# Mutations in a nanobody against an RNA-binding S4 domain-containing protein

Target, from Alphaproteobacteria: MAGDEKASLRIDKWLWYARFFKTRSIASTVCNGGRVRIGGKAVSKASQLIKPDDVLTFTQGANIRVVKILALGSRRGPAPEARELYEDLAPIDNQKSPKAVPIGNTAVRDMGAGRPTKKDRRDIDKLREAD

Starting nanobody, numbered sequentially along the chain: QVQLVESGGGLVQAGGSLRLSCTASGYGFFVEIMAWYRQAPGKERELVAAIKVTGRTMYADSVKGRFTISRDNTKNTVSLQMDSLKPEDTAVYYCNANAILRSTFEEEEFWGQGTQVTVSS

In silico complex, binder last:
Amino acid sequence: MAGDEKASLRIDKWLWYARFFKTRSIASTVCNGGRVRIGGKAVSKASQLIKPDDVLTFTQGANIRVVKILALGSRRGPAPEARELYEDLAPIDNQKSPKAVPIGNTAVRDMGAGRPTKKDRRDIDKLREAD
Amino acid sequence: QVQLVESGGGLVQAGGSLRLSCTASGYGFFVEIMAWYRQAPGKERELVAAIKVTGRTMYADSVKGRFTISRDNTKNTVSLQMDSLKPEDTAVYYCNANAILRSTFEEEEFWGQGTQVTVSS
Repeated sequence: MAGDEKASLRIDKWLWYARFFKTRSIASTVCNGGRVRIGGKAVSKASQLIKPDDVLTFTQGANIRVVKILALGSRRGPAPEARELYEDLAPIDNQKSPKAVPIGNTAVRDMGAGRPTKKDRRDIDKLREAD
Repeated sequence: QVQLVESGGGLVQAGGSLRLSCTASGYGFFVEIMAWYRQAPGKERELVAAIKVTGRTMYADSVKGRFTISRDNTKNTVSLQMDSLKPEDTAVYYCNANAILRSTFEEEEFWGQGTQVTVSS
């Protein structure tokens, strides 16, 4: 069973395989510039390893992309092949909300002063890290 | 930048149901986590439920099984279906979002102005 089965891959290479960036050098620059997160945690190096089921958040042009890795891939293939490597969790439309201009005549002013408790912050942090 | 608009509060009898909704509006951001908190008079604000962009949820023990949080990622909308309401659920409910801003690529916390839920016996 001679397989080239990868358990992980460099994040810059994967971003290039998936066609989020035209060149691997651009992908590396984005990673090294702190514009990529894995599961909410900032990436410090373009060589950071990723694996299937990781959720990546990164900037691409004017947009933020959020994708779940489905496969590592073996090459930078054509666009249909590249789209099979991930699931898009944040379609671009949700970053450009429709203009909603509610004119509220109900004056519930900003009276909310309470901050989350320490316990609640830990619960939110656990949720953030769960993926 | 990011504005949260809540709706759906009101007065309901014990055992009844309400559905809260909250929409994050604006652009240049991504909402990673949406949550509902509540604050009764004289009490501290407490987390009720939260939902991540992946669909993963959490609930406070006091509402588990009665409340259901859901989100529509394409509209940046979070909803809280509140069933089997009790007088103890009476509070101002606040929408909360933890969003990553495109400009800074840093996570920021945003709050709605709150909507009153009153459950009479």

All structures and binding outcomes here are computed predictions, not measurements.

## Around the target's C-terminal helix

The G28L/R56A/N98D design is predicted to bind far less well than the starting nanobody, which remains the incumbent. No reliable pose emerges. Binder G28 and N98 only graze the target, whereas R56 in CDR2 rests on target L127 and A130. Alanine's shorter reach may contribute, but the mutations cannot be separated.

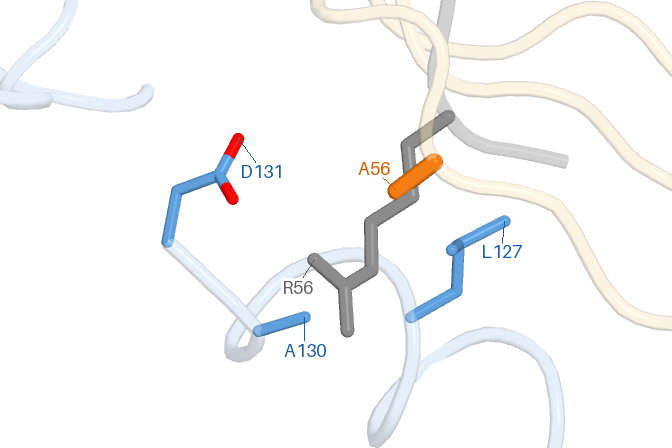
R56A beside target L127, A130 and D131, with the old side chain gray, the new one orange and target residues blue. Each close-up shows one of several predicted models, with close polar atoms joined by dashes; the discussion ignores those that don't recur across predictions.

For G26H/N98F, predicted binding is about level with the incumbent, which stays. Binder H26 finds no stable partner. In CDR3, F98 settles against target I124, but binder I33 loses that same contact, so the packing may simply change hands.

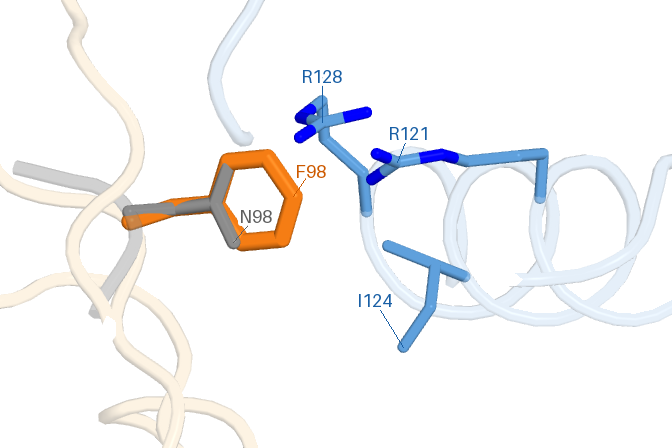
N98F with target R121, I124 and R128.

M58I/N98Q has a favorable predicted effect and becomes the incumbent. In CDR2, I58 keeps methionine's contact with target D123 and adds L127. Binder Q98, one carbon longer than asparagine, hydrogen-bonds to target R128, which asparagine only brushed. Either gain could be responsible.

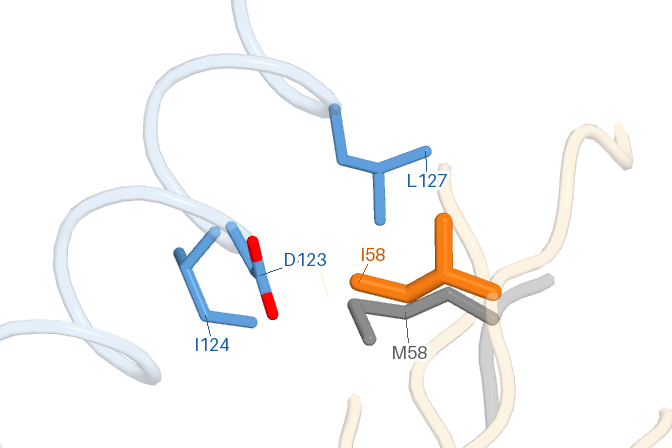
M58I with target D123, I124 and L127.

## The target's strands and the adjoining helix

Relative to the incumbent, F105L/E107I is predicted to bind much worse, and no dependable pose is found. In the incumbent's CDR3, F105 lies across target G34–R37 and T57–T59, while E107 forms salt bridges with target R37 and R128. Leucine may be too small to replace the ring, though the bridges are removed too.

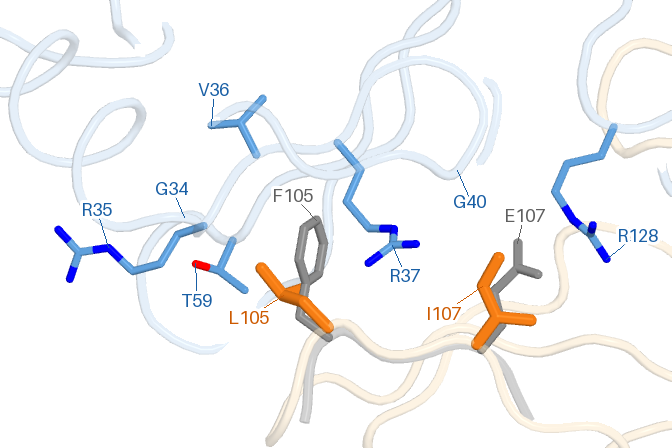
F105L/E107I with target G34–R37, G40, T59 and R128.

The prediction for I58R/I100R/E107P is reduced binding. Binder R58 gains a salt bridge with target D123 but gives up L127. In CDR3, R100 replaces packing on target R37 and I64 with a positive charge near R37 and R128, and P107 holds no lasting contact. Repulsion and lost packing plausibly outweigh the new bridge.

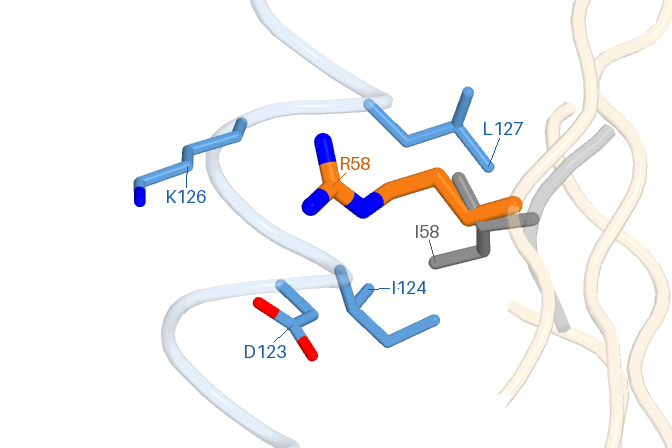
I58R with target D123, I124, K126 and L127.

F30Y/A50S is predicted to bind less tightly than the incumbent. In CDR1, Y30 meets the same target residues as phenylalanine: T57, I64, V66 and A90. Binder S50, like alanine, only skims target I124 and L127. The contacts do not explain the decline, although both mutations put a hydroxyl near nonpolar surface.

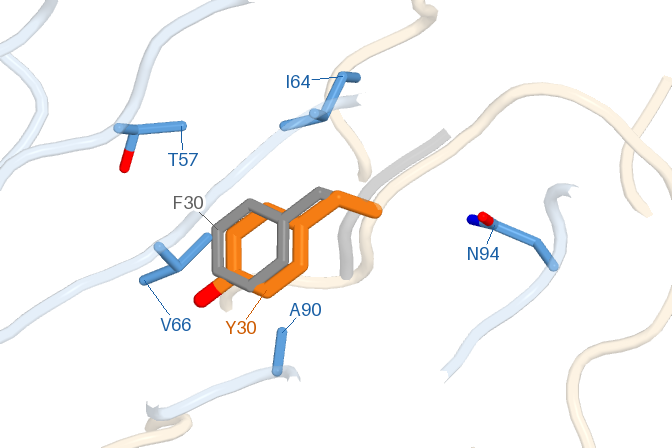
F30Y with target T57, I64, V66, A90 and N94.

I58M/E107R is expected to leave binding about the same, and the incumbent stands. Binder M58 loses target L127. Binder R107 brings like charge near target R37 and R128, yet still lies against R128 and hydrogen-bonds to the target's G40 backbone. The salt bridges of binder E107 thus appear dispensable.

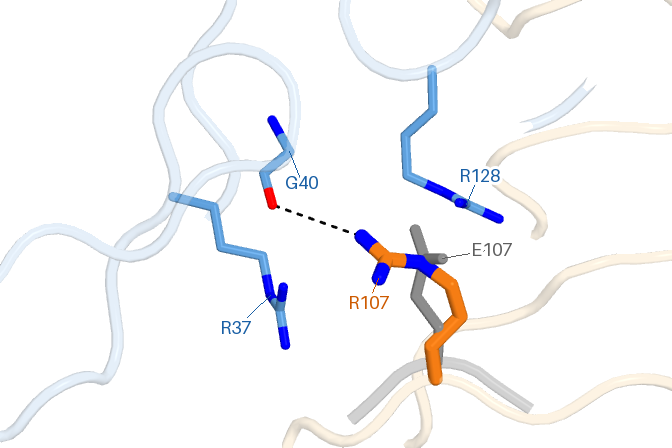
E107R with target R37, G40 and R128.

For I33L/R56I, predicted binding falls below the incumbent's. In CDR1, L33 keeps target I124 and L127 but loses R128, while binder I56 keeps target L127 but loses A130. A new salt bridge from binder K52 to target D131 apparently does not offset the thinner packing.

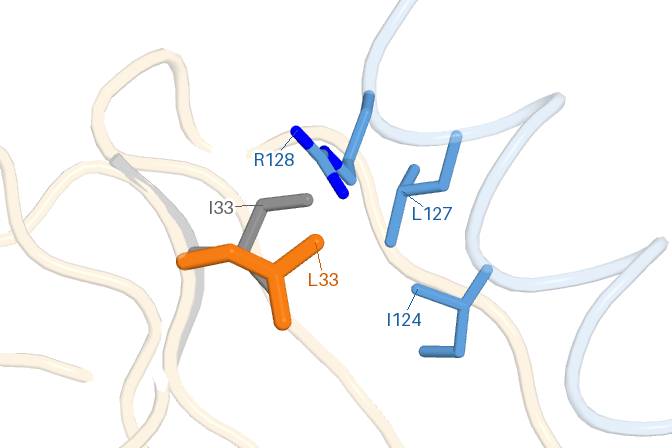
I33L with target I124, L127 and R128.

The computed effect of F30Y/I33V/I100T is unfavorable. The smaller binder V33 loses target I124 and L127, retaining only R128, and binder Y30 loses target T57. Binder T100 keeps target I64 and trades packing on R37 for a hydrogen bond, while binder Q98 loses its bond to target R128. Reduced nonpolar contact is a plausible cause.

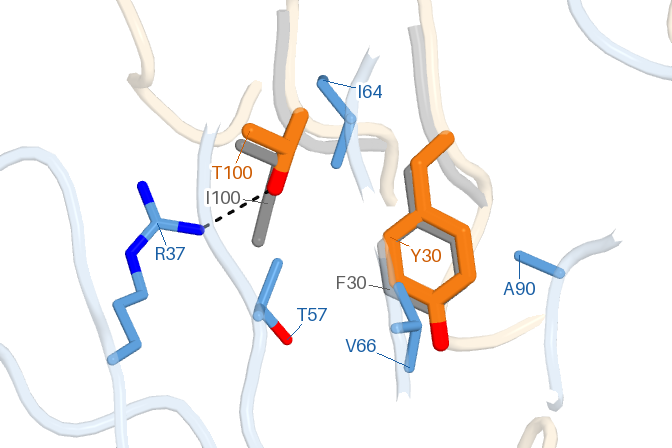
F30Y/I100T with target R37, T57, I64, V66 and A90.

## CDR2 and the target's C-terminal tail

R56K/A99V/E107L is predicted to bind better than the incumbent and replaces it. Binder K56 preserves arginine's contacts with target L127 and A130, and V99, like alanine, has no stable partner. Binder L107 exchanges salt bridges for packing against target R37 and R128, whose long side chains offer nonpolar surface. Binder K52 also gains a bridge to target D131, and no single mutation can be credited.

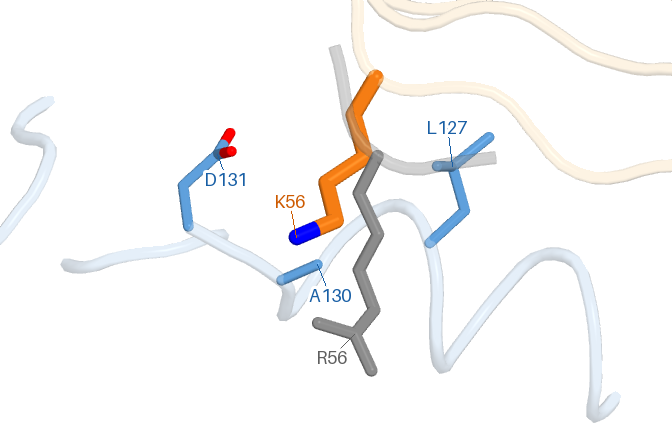
R56K with target L127, A130 and D131.

I51T/T54N/F110M is predicted to weaken binding. Binder T54 packs against target L89 and D131 and hydrogen-bonds to the latter, whereas N54 makes only glancing contact. Binder position 51 still just brushes target L127, and M110 keeps phenylalanine's contacts with target A107 and R109. Position 54 is therefore the likeliest source of the loss.

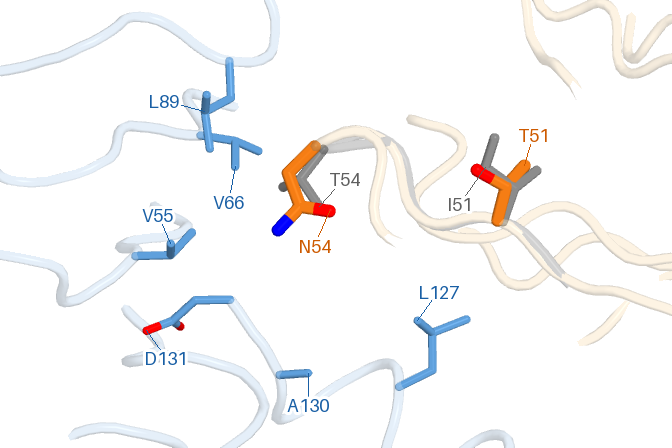
T54N/I51T with target V55, V66, L89, L127, A130 and D131.

K52R/I58L/F105D is expected to bind far less tightly than the incumbent, and gives no trustworthy pose. Binder K52 had engaged target L127, R128, A130 and D131, and I58 had covered target D123 and L127. Their replacements are conservative, whereas D105 puts a small charged group where a ring covered the target's strands. That makes F105D the main suspect, without isolating it.

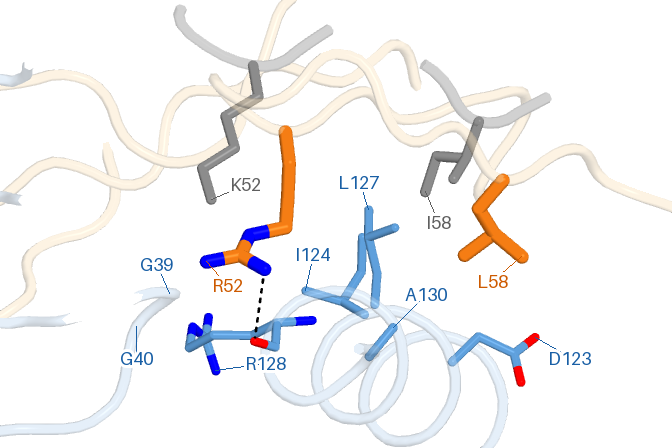
K52R/I58L with target G39, G40, D123, I124, L127, R128 and A130.

K56R/I58M is expected to leave binding essentially unchanged, so the incumbent is kept. Binder R56 gains a salt bridge with target D131 as binder K52 loses its own, suggesting an exchange with little net benefit. Binder M58 again lacks contact with target L127, at no evident overall cost.

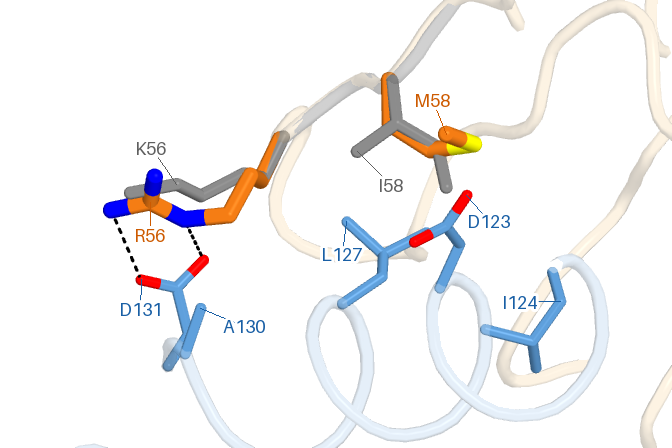
K56R/I58M with target D123, I124, L127, A130 and D131.

## The CDRs and the target's loops

For S103R/F110G, predicted binding exceeds the incumbent's, and both mutations are carried forward. In CDR3, R103 keeps serine's backbone hydrogen bond to target R35, while G110 gives up target A107 and R109. The gains lie elsewhere: binder I33 and Q98 pack on target I124, and binder V53 on target A90. Glycine's flexibility may let the binder reseat, but the mutated residues' own contacts do not explain the result.

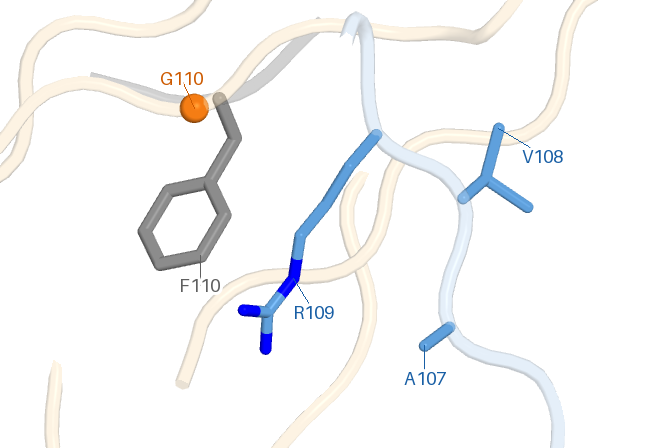
F110G with target A107, V108 and R109.

Y27V/K52I has a favorable computed effect and becomes the incumbent. In CDR1, V27 sits against target P102, which tyrosine only grazed. Binder I52 keeps target L127 and R128 but sheds lysine's backbone hydrogen bonds and its bridge to target D131. Binder K56 takes over that bridge and bonds to the target's E129 backbone, so one lysine here may suffice.

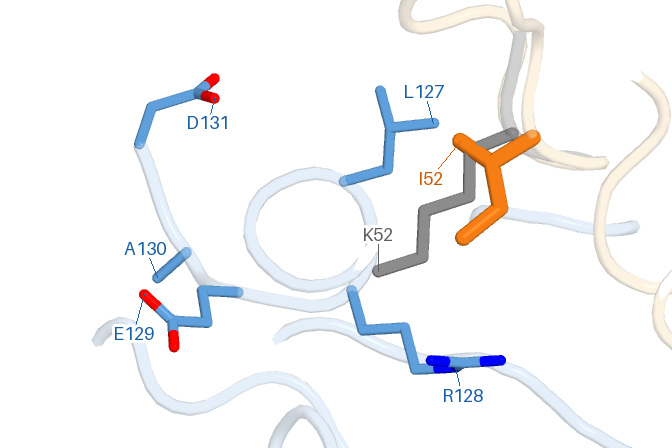
K52I with target L127, R128, E129, A130 and D131.

Relative to the incumbent, F29S/I100D is expected to bind much worse, with no credible pose. Binder F29 has no persistent target contact, though it may support the shape of CDR1. Binder I100 lies against target I64, a nonpolar partner poorly suited to aspartate. Either mutation could account for the decline.

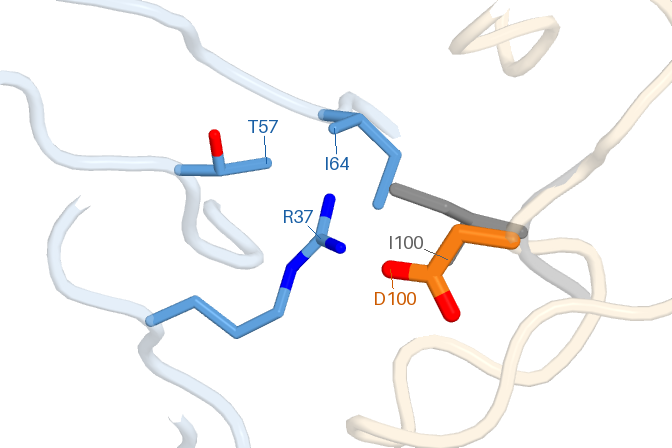
I100D, laid onto the incumbent's pose, with target R37, T57 and I64.

## The resulting interface

The best design carries Y27V/K52I/R56K/M58I/N98Q/A99V/S103R/E107L/F110G. It has a confidently modelled interface and is predicted to bind far better than the start.

Final nanobody: QVQLVESGGGLVQAGGSLRLSCTASGVGFFVEIMAWYRQAPGKERELVAAIIVTGKTIYADSVKGRFTISRDNTKNTVSLQMDSLKPEDTAVYYCNAQVILRRTFELEEGWGQGTQVTVSS

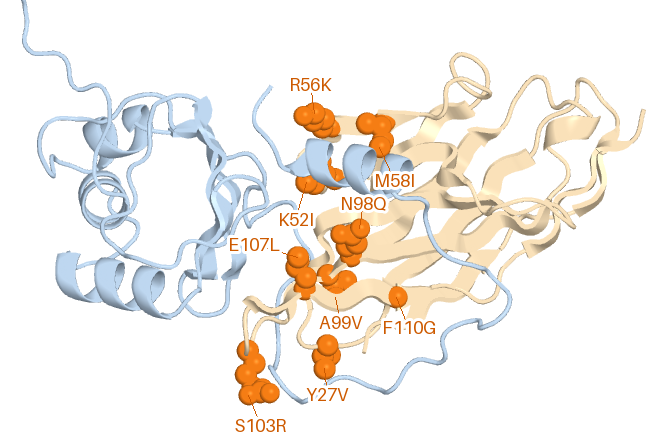
The whole final complex, with the target pale blue, the binder pale orange and side chains that differ from the start as orange spheres.

No mutation is tested alone, so preferences at single positions are inferences. On the target's strands, the predictions favor nonpolar cover: binder F105 across target R35–R37, T57 and F58, binder F30 on target I64 and V66, and binder I100 on target I64. On the helix around target I124, L127 and R128, they favor aliphatic packing from binder I33, I52 and I58, with methionine tolerated at 58 and a hydrogen bond from binder Q98 to target R128. Near target L127 and D131, they favor a long basic side chain at binder position 56. The binder's framework completes the interface, with Y37 and W111 on target P116, R45 on target G114, and L47 on target D120 and I124.

The predictions weigh against losing the ring at binder position 105, putting polar or charged groups at 100, adding a hydroxyl at 30, replacing I33 or T54, and placing a short nonpolar residue at 56. They do not require an acid at binder position 107, despite the neighboring target arginines, and extra salt bridges do not appear to make up for lost packing.